# Substitutions in a nanobody against a KOW domain-containing protein

The target was a KOW domain-containing protein.

Target sequence: MADYVFTDHKGKKVHRGDRVKVYRTPKGQEAWLNCKGTVTSIVLPGGDNLVQLFDLDGKPSSYSDRFVYHPYQYLEKA

Starting nanobody, numbered sequentially rather than by an antibody scheme: QVQLVESGGGSVQAGGSLRLSCAASGSISSLELVGWFRQAPGKEREGVAALLVGSGDTYYANSVKGRFTVSLDNAKNTVYLQMNSLKPEDTALYYCAAISRSSTYYNPDNPFQYWGQGTQVTVSA

Computed backbone of the complex, before any changes:
């Protein structure tokens, strides 16, 4: 059973295992725009709702970590 | 293996401040994310704050935004939680937890693989 994680800015529900895309970033982090990843979990629910992603596609070439963490507000269902 | 040891807990009156420390036994630069959690008696453990070690970016639960600050001292291999304007509802056992940069550990219900044993914070009215 895929667990609900967040609802994106277009009203689409995102569950664990779904692909998401970074559709906006803070200033200075534009290299992450359009990066895609698979949702694993939410790290800090009830606030910034930091979402953990893996299996990254389109990440900055210098980024070598397996996971990336973005607040849900920057993410939309791919 | 990384061991995490919390300290700095205690009793304070409402409106007071405390600073918790989370000392890591290994290099803190080997960690990707450090988080602070808390659990009050009879309640579920909840996330309080988190810090991305590489960028220094910080994140907070709504209940503590503006009152708590998480920070990192690489030289001391320590993450801090500064807690200001404390309220009785902040009373809990506080844990630090971490995710390793090279972790193959994966638990979608609890992604943090290293946990301290906790430090008690008690806030009286």
């Amino acid at each position: 059973m895929a667990d609900y994680v967040f609802t994106d800015h277009k009203g689409k529900k995102v569950h664990r295992g779904d692909r998401v895309k970074v559709y906006r970033t803070p200033k200075g982090q534009e290299a992450w725009l359009n990066c895609k990843g698979t949702v694993t979990s939410i790290v800090l629910p009830g606030g910034d709702n930091l979402v953990q992603l893996f299996d990254l596609d389109g990440k900055p070439s210098s980024y070598s970590d397996r996971f990336v963490y973005h607040p849900y507000q920057y993410l939309e269902k791919a | 293996q990384v061991q995490l040891v919390e300290s700095g807990g205690g009793s304070v009156q409402a409106g007071g401040s405390l600073r918790l420390s989370c000392a890591a036994s290994g290099s803190i630069s080997s960690l990707e994310l450090v988080g602070w959690f808390r659990q009050a008696p009879g309640k579920e453990r909840e996330g309080v704050a988190a810090l991305l070690v590489g960028s220094g970016d910080t994140y907070y639960a709504n209940s503590v935004k503006g009152r708590f600050t998480v920070s990192l001292d690489n030289a001391k291999n320590t993450v801090y939680l500064q807690m200001n304007s404390l309220k009785p509802e902040d009373t809990a056992l506080y844990y630090c937890a971490a995710i390793s940069r090279s972790s193959t550990y994966y638990n979608p219900d609890n992604p943090f693989q290293y946990w301290g044993q906790g430090t008690q914070v008690t806030v009286s009215a």

All structures and outcomes described here were computed predictions, and none was measured in an experiment.

## Glu32 to Lys, Leu52 to Val, Tyr59 to Asn and Tyr106 to Leu

Together, these substitutions sharply decreased predicted affinity. In the starting nanobody, Glu32 in CDR1 and Leu52 in CDR2 rested against the target's Tyr69. Tyr59, also in CDR2, covered target Asp48, Leu50 and Pro71, while Tyr106 in CDR3 met target Thr40. The mutant could not be placed reliably, so its contacts were unknown, and the starting sequence remained the working design.

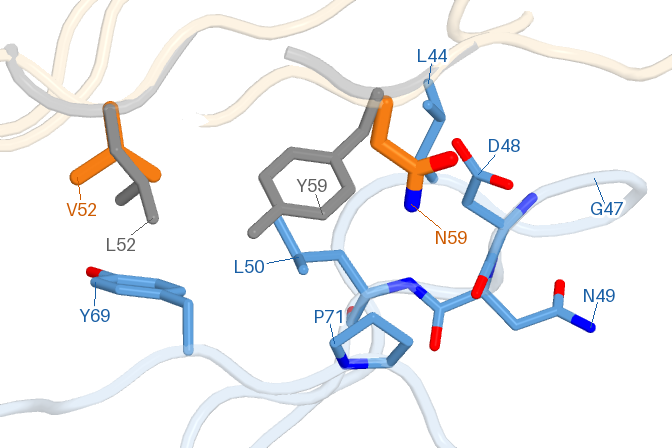
Tyr59 to Asn and Leu52 to Val, overlaid on the earlier pose, with old side chains gray, new ones orange and target residues, including Asp48, Leu50 and Tyr69, blue. Each close-up shows one of several predicted models, with close polar atoms joined by dashes; the text goes by what most predictions agree on, which may be fewer bonds.

## Glu32 to Asp, Leu52 to Phe, Ile99 to Val and Pro111 to Ile

Predicted affinity fell steeply for this mutant, which had no dependable pose. Binder Glu32, Leu52 and Ile99 had all surrounded the target's Tyr69, and Pro111 in CDR3 had touched target Ser41. Resizing several neighbors of one ring may have spoiled the fit, although removing the proline could also have loosened the loop.

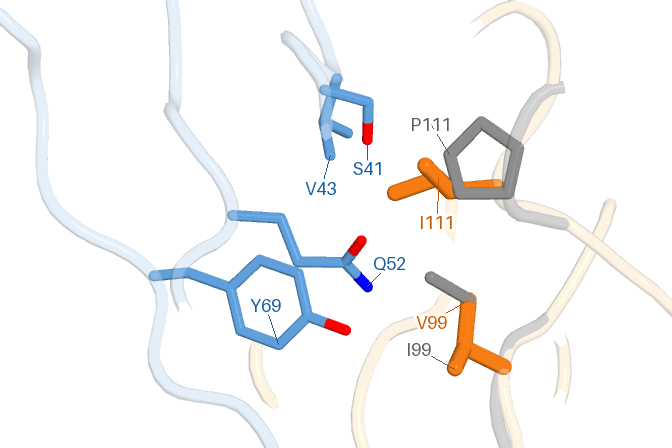
Pro111 to Ile and Ile99 to Val, overlaid on the earlier pose near target Ser41, Val43 and Tyr69.

## Tyr59 to Val

Changing Tyr59 to Val was enough to cause a large decrease in predicted affinity. The tyrosine had reached from CDR2 across the target's Asp48, Leu50 and Pro71, and no convincing complex emerged without it. Valine is hydrophobic but short, and probably could not cover the surface that the flat ring had occupied.

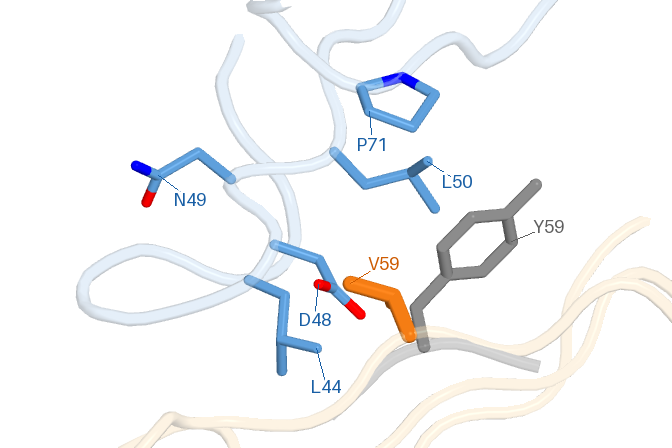
Tyr59 to Val, superimposed on the earlier pose beside target Asp48, Leu50 and Pro71.

## Ile99 to Tyr

Ile99 to Tyr, in CDR3, left predicted affinity about the same. Isoleucine had leaned on the target's Tyr69, whereas tyrosine met target Phe67, as binder Tyr106 now did too. Hydrogen bonds from binder Glu32 to target Tyr63 and from binder Asn62 to target Gly46 disappeared. Gains and losses may have cancelled, and the substitution was not kept.

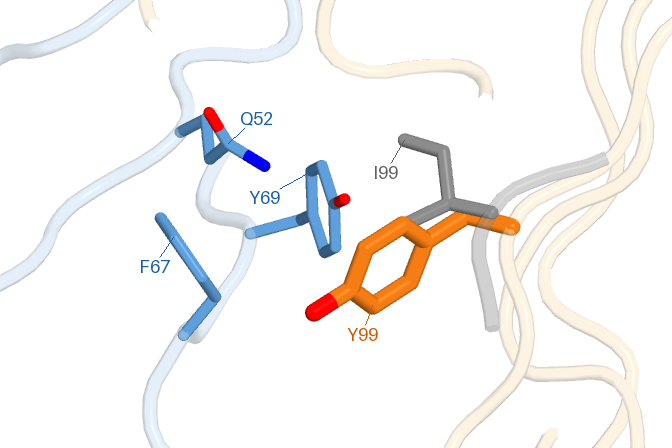
Ile99 to Tyr among target Gln52, Phe67 and Tyr69.

## Leu52 to Thr, Asp57 to Glu, Tyr59 to Trp and Phe112 to Ser

This combination greatly decreased predicted affinity and left the pose uncertain. Small polar residues replaced binder Leu52 and Phe112, which had contacted the target's Tyr69 and Val43, respectively. Binder Asp57 had only grazed target Gln29. Lost hydrophobic packing was a plausible cause, but with so much changed, the effect of a larger ring at position 59 could not be separated out.

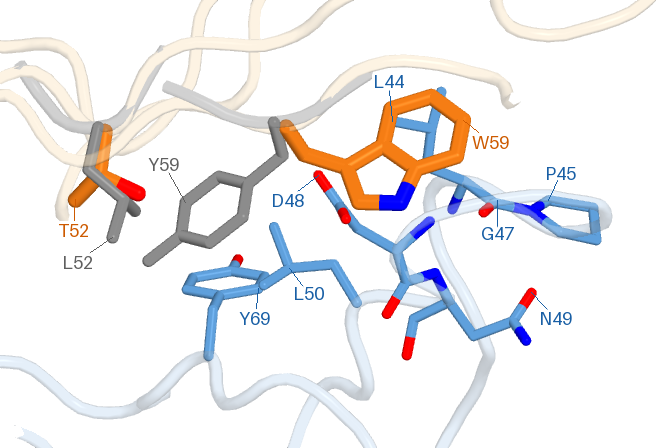
Tyr59 to Trp and Leu52 to Thr, placed on the earlier pose near target Asp48, Leu50 and Tyr69.

## Glu32 to Arg, Leu52 to Arg, Tyr59 to Arg and Pro111 to Ala

Predicted affinity dropped far below that of the working design, and no trustworthy pose was found. The arginines replaced residues that had lain against the target's Tyr69, Leu50 and Pro71. Burying several positive charges on this largely nonpolar surface would probably be costly, and alanine also removed a proline's restraint on CDR3.

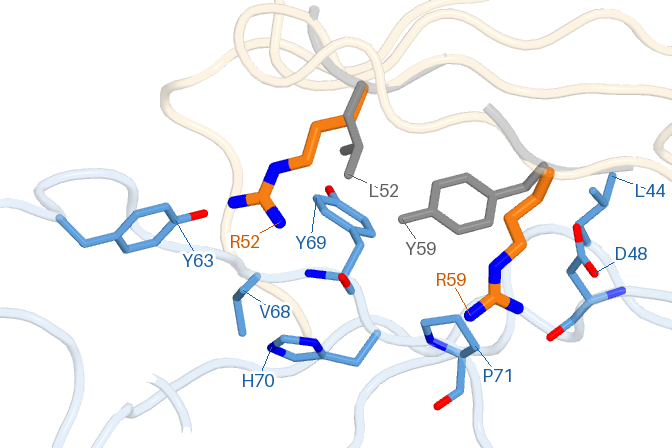
Tyr59 to Arg and Leu52 to Arg, overlaid on the earlier pose by target Asp48, Tyr69 and Pro71.

## Ser103 to Asn

With Ser103 to Asn, predicted affinity was essentially unchanged. This CDR3 serine had only brushed the target's Arg66 and Phe67, and asparagine made no lasting contact. Exchanging small polar residues at the rim apparently mattered little, and the working design kept its serine.

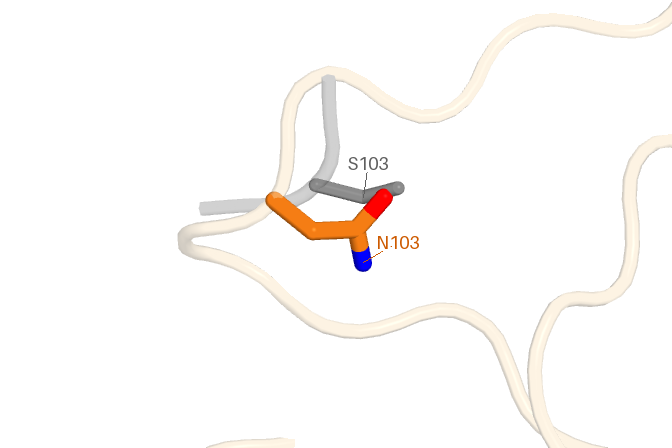
Ser103 to Asn, with no target residue near enough to draw.

## Tyr106 to Lys

Tyr106 to Lys made no appreciable difference to predicted affinity and was not retained. The ring's contact with target Thr40 vanished, and lysine found no steady partner. Binder Asp57 gained a hydrogen bond to target Gln29, while binder Glu32 and Pro108 lost theirs to target Tyr63 and Arg16. Unlike Tyr59, this tyrosine seemed dispensable.

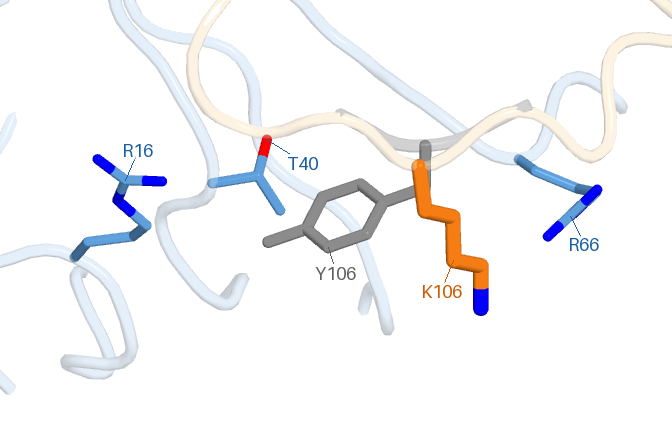
Tyr106 to Lys near target Arg16, Thr40 and Arg66.

## Tyr59 to Met, Ile99 to Phe, Tyr106 to Lys and Pro111 to Thr

A large decrease in predicted affinity followed these substitutions, with no reliable pose. Lys106 had been tolerated alone, so suspicion fell on the others. Flexible methionine may have been a poor stand-in for the ring over target Leu50 and Pro71, though the CDR3 changes facing target Tyr69 and Ser41 could have contributed.

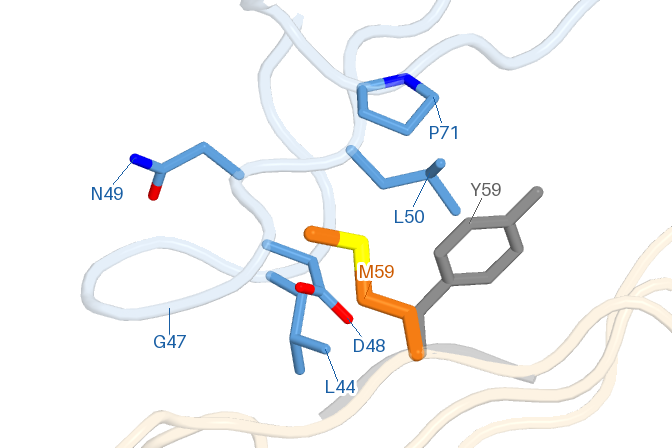
Tyr59 to Met, superimposed on the earlier pose beside target Asp48, Leu50 and Pro71.

## Pro108 to Ala

Predicted affinity held steady with Pro108 to Ala. The CDR3 proline had rested on the target's Arg16 and hydrogen-bonded to it through the backbone. Alanine lost that bond but touched both Arg16 and Thr40 of the target, suggesting that another compact residue could serve. Binder Glu32 and Asn62 also lost their links to target Tyr63 and Gly47. Proline stayed in the working design.

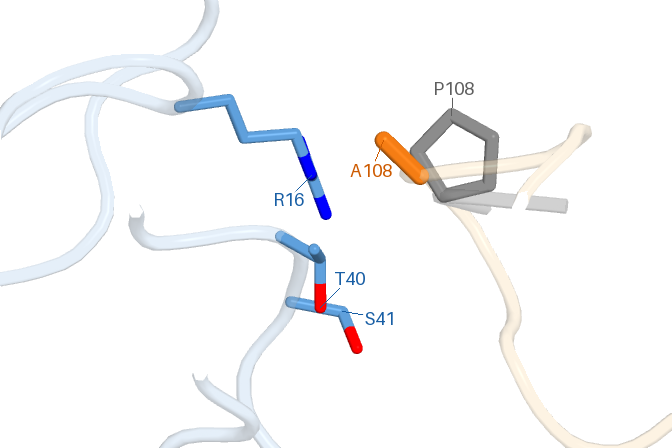
Pro108 to Ala beside target Arg16, Thr40 and Ser41.

## Tyr106 to Thr

Tyr106 to Thr left predicted affinity roughly where it was and was not adopted. Threonine gave up the contact with target Thr40 and only skimmed target Phe67. Nearby charges changed partners: binder Glu32 left target Tyr63 and formed a salt bridge with target Arg66, while binder Arg101 lost its bridge to target Asp65 and approached the like-charged Arg66. These exchanges appeared to balance.

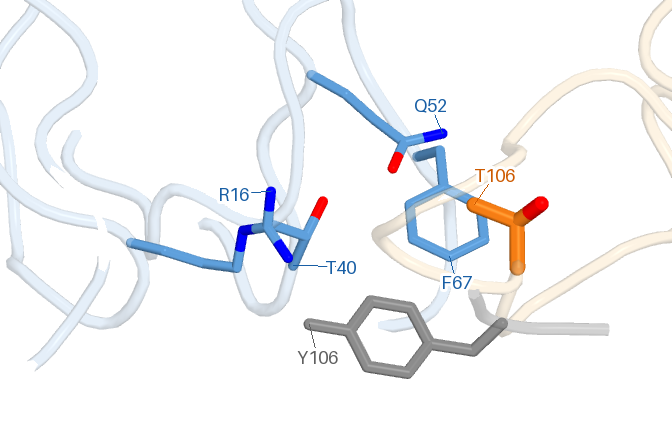
Tyr106 to Thr with target Arg16, Thr40, Gln52 and Phe67.

## Leu33 to Phe, Asp57 to Val, Tyr59 to Lys and Pro108 to Trp

This mutant showed a steep decrease in predicted affinity and could not be positioned with confidence. Leu33 in CDR1 had nestled against the target's Val43 and Tyr69, and binder Pro108 against target Arg16. Bulky rings may have crowded both sites, but the loss of binder Tyr59 offered an equally plausible explanation.

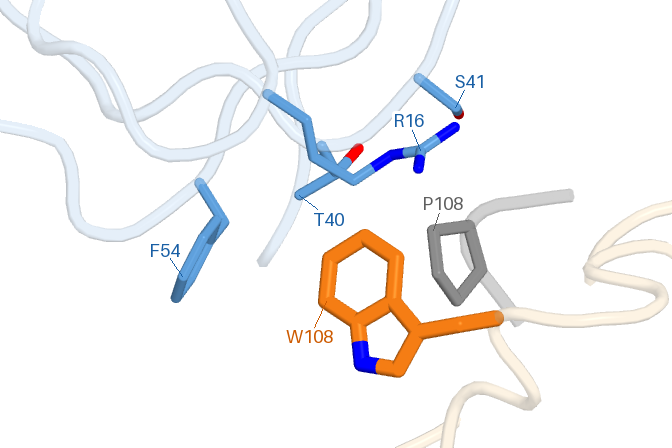
Pro108 to Trp, placed on the earlier pose near target Arg16, Thr40 and Phe54.

## Asp109 to Asn

Asp109 to Asn, a single CDR3 substitution, greatly decreased predicted affinity. The aspartate had formed a salt bridge with the target's Arg16, despite lying near the negative target Asp3. Asparagine has almost the same shape without the charge, and the mutant had no credible pose. The attraction to Arg16 therefore seemed to matter more than any repulsion from Asp3.

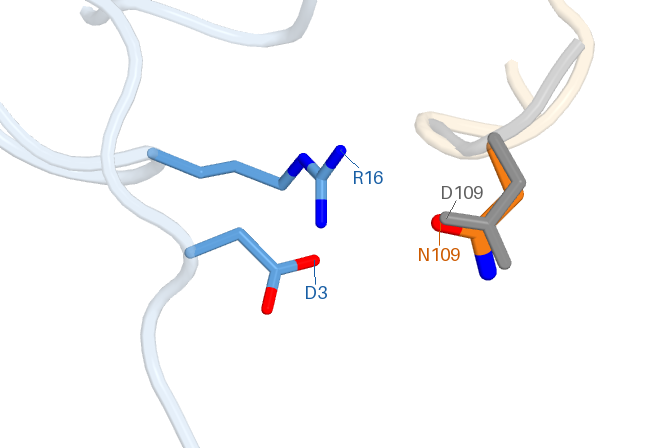
Asp109 to Asn, overlaid on the earlier pose with target Asp3 and Arg16.

## Glu32 to Asp, Leu33 to Arg, Tyr59 to Thr and Arg101 to Gln

Predicted affinity decreased sharply, and the new contacts could not be established. Glutamine removed the charge that binder Arg101 had paired with target Asp65, while Arg33 put a charge where leucine had met target Val43 and Tyr69. Either could have hurt, as could shortening binder Glu32 or removing the ring at position 59.

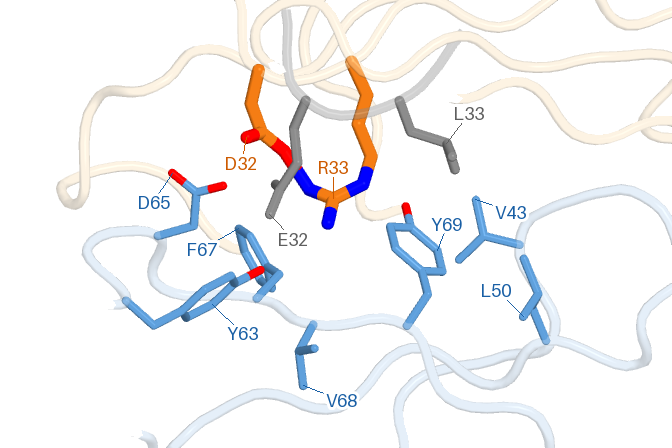
Leu33 to Arg and Glu32 to Asp near target Val43, Tyr63, Asp65 and Tyr69.

## Ile99 to Arg

Ile99 to Arg increased predicted affinity, and this mutant became the working design. Where isoleucine had simply touched the target's Tyr69, arginine hydrogen-bonded to it and lay against target Phe67. Binder Glu32 moved its hydrogen bond from target Tyr63 to Tyr69, and binder Ala50 gained contact with target Leu44.

Arginine's long chain and flat, charged tip can lie along an aromatic ring while donating hydrogen bonds. Tyrosine had also reached Phe67 without benefit, so the gain probably involved arginine's charge or the surrounding adjustments as well.

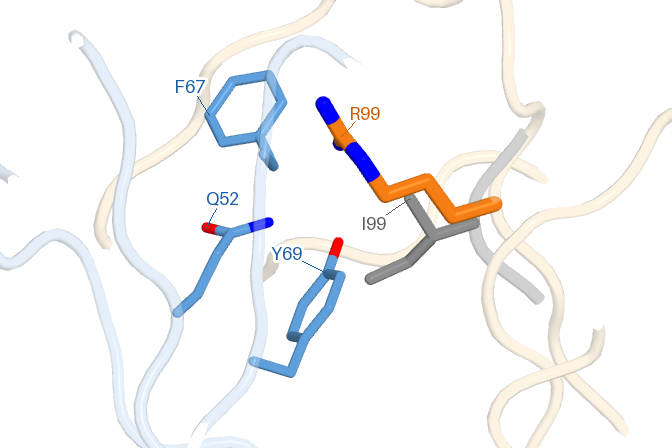
Ile99 to Arg among target Gln52, Phe67 and Tyr69.

## Glu32 to Leu, Thr58 to Asn, Tyr105 to Ala and Pro111 to Tyr

Against the new working design, this set caused a large decrease in predicted affinity and gave no dependable pose. Binder Thr58 and Tyr105 had made only glancing contacts with target Asp48 and Phe67. The likelier causes were Leu32, unable to reproduce glutamate's hydrogen bond to target Tyr69, and a bulky Tyr111 where proline had by now settled against target Val43.

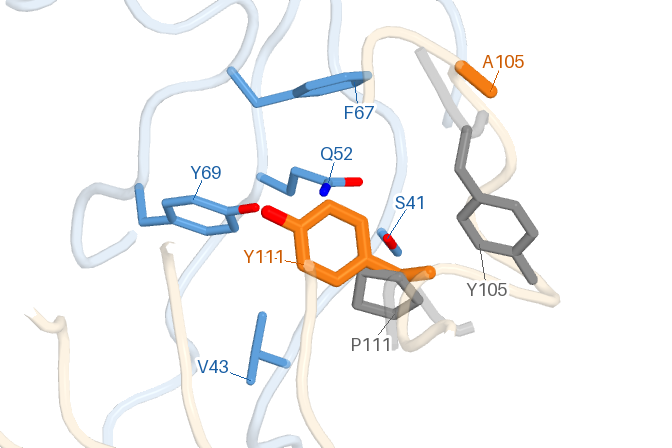
Pro111 to Tyr and Tyr105 to Ala, overlaid on the earlier pose near target Ser41, Val43 and Phe67.

## Asn110 to Gln

Asn110 to Gln decreased predicted affinity and was dropped. Neither side chain held a steady contact with the target, yet binder Glu32 and Pro108 lost hydrogen bonds to target Tyr69 and Arg16, and binder Arg101 lost its salt bridge to target Asp65. New packing between binder Arg99 and target Tyr69 apparently did not compensate. The longer side chain may have acted indirectly, by shifting CDR3.

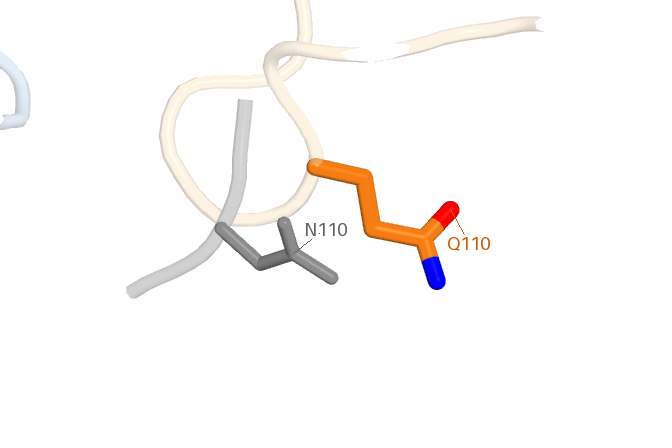
Asn110 to Gln, with no target residue close enough to show.

## Leu33 to Ile, Thr104 to Glu, Tyr105 to Asp and Tyr106 to Thr

Predicted affinity increased, and all four substitutions joined Arg99 in the working design. Binder Ile33 kept leucine's contact with target Tyr69 but not Val43. In CDR3, Glu104 touched target Arg66 more lightly than threonine had, Asp105 grazed target Phe67 much as tyrosine had, and Thr106 left target Thr40 to brush Phe54, Arg66 and Phe67.

Binder Ala50 lost contact with target Leu44, Arg99 lost its hydrogen bond to target Tyr69, and the bond between the backbones of binder Asn62 and target Gly46 disappeared. The contacts did not explain the gain. Extra negative charge near the target's Arg66 might have helped, but no single substitution could be credited.

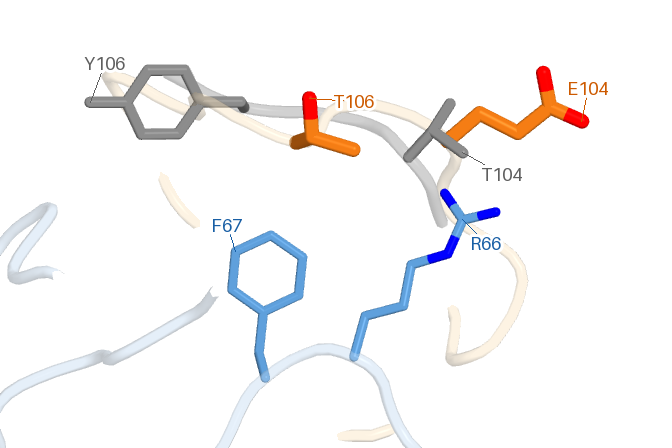
Tyr106 to Thr and Thr104 to Glu near target Arg66 and Phe67, with the old binder overlaid on the new pose.

## Glu32 to His, Asp57 to Thr, Arg99 to Phe and Pro108 to Asn

These substitutions sent predicted affinity far lower, left the pose unresolved and were not kept. Binder Glu32 had hydrogen-bonded to target Tyr69, Arg99 and Pro108 had rested on target Phe67 and Thr40, and Asp57 had scarcely reached target Gln29. Replacing both charged residues beside the target's aromatic pair may have disrupted that patch, though neither change was tested alone.

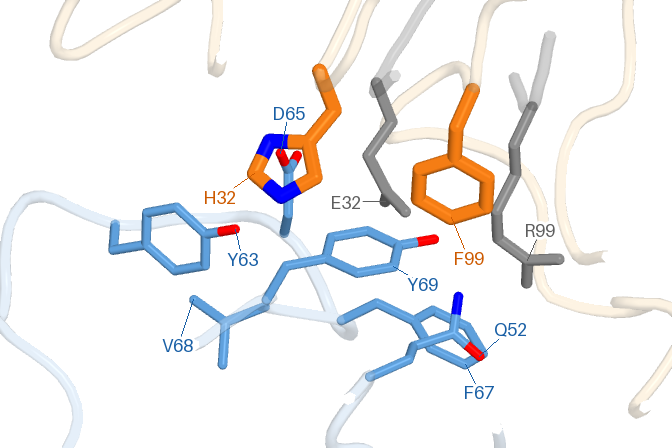
Glu32 to His and Arg99 to Phe near target Tyr63, Asp65, Phe67 and Tyr69.

## The resulting design

The best design overall carried Leu33 to Ile, Ile99 to Arg, Thr104 to Glu, Tyr105 to Asp and Tyr106 to Thr. Its predicted affinity was far higher than that of the starting nanobody, and its interface was modelled with moderate confidence.

Final sequence: QVQLVESGGGSVQAGGSLRLSCAASGSISSLEIVGWFRQAPGKEREGVAALLVGSGDTYYANSVKGRFTVSLDNAKNTVYLQMNSLKPEDTALYYCAARSRSSEDTNPDNPFQYWGQGTQVTVSA

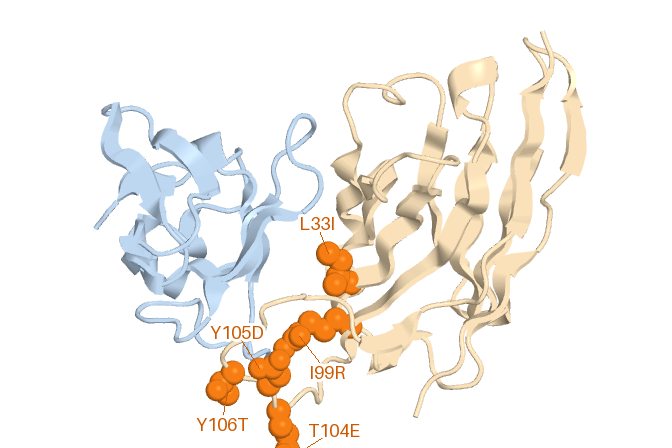
The whole final complex, with the target pale blue, the binder pale orange and side chains that differ from the start as orange spheres.

## What this target wants from a binder

The predictions favored a binder that surrounded the target's Tyr69 with Glu32 for hydrogen bonding and aliphatic side chains at 33 and 52, while Phe112 covered target Val43. At binder position 99, beside target Phe67, arginine did better than isoleucine or tyrosine.

Single substitutions argued most strongly for keeping a tyrosine at 59, over target Asp48, Leu50 and Pro71, and a negative charge at 109, opposite target Arg16. Binder Arg101 paired with target Asp65. Framework residues Tyr60, Asn62 and Lys65 held the target loop from Gly46 to Asp48, although they were never varied.

There was more freedom at binder positions 103 and 106, and 108 accepted compact proline or alanine. Acidic residues at 104 and 105 were favored as part of a combination. The predictions argued against shrinking Tyr59, neutralizing Asp109, lengthening Asn110 or replacing several neighbors of the target's Tyr69 at once.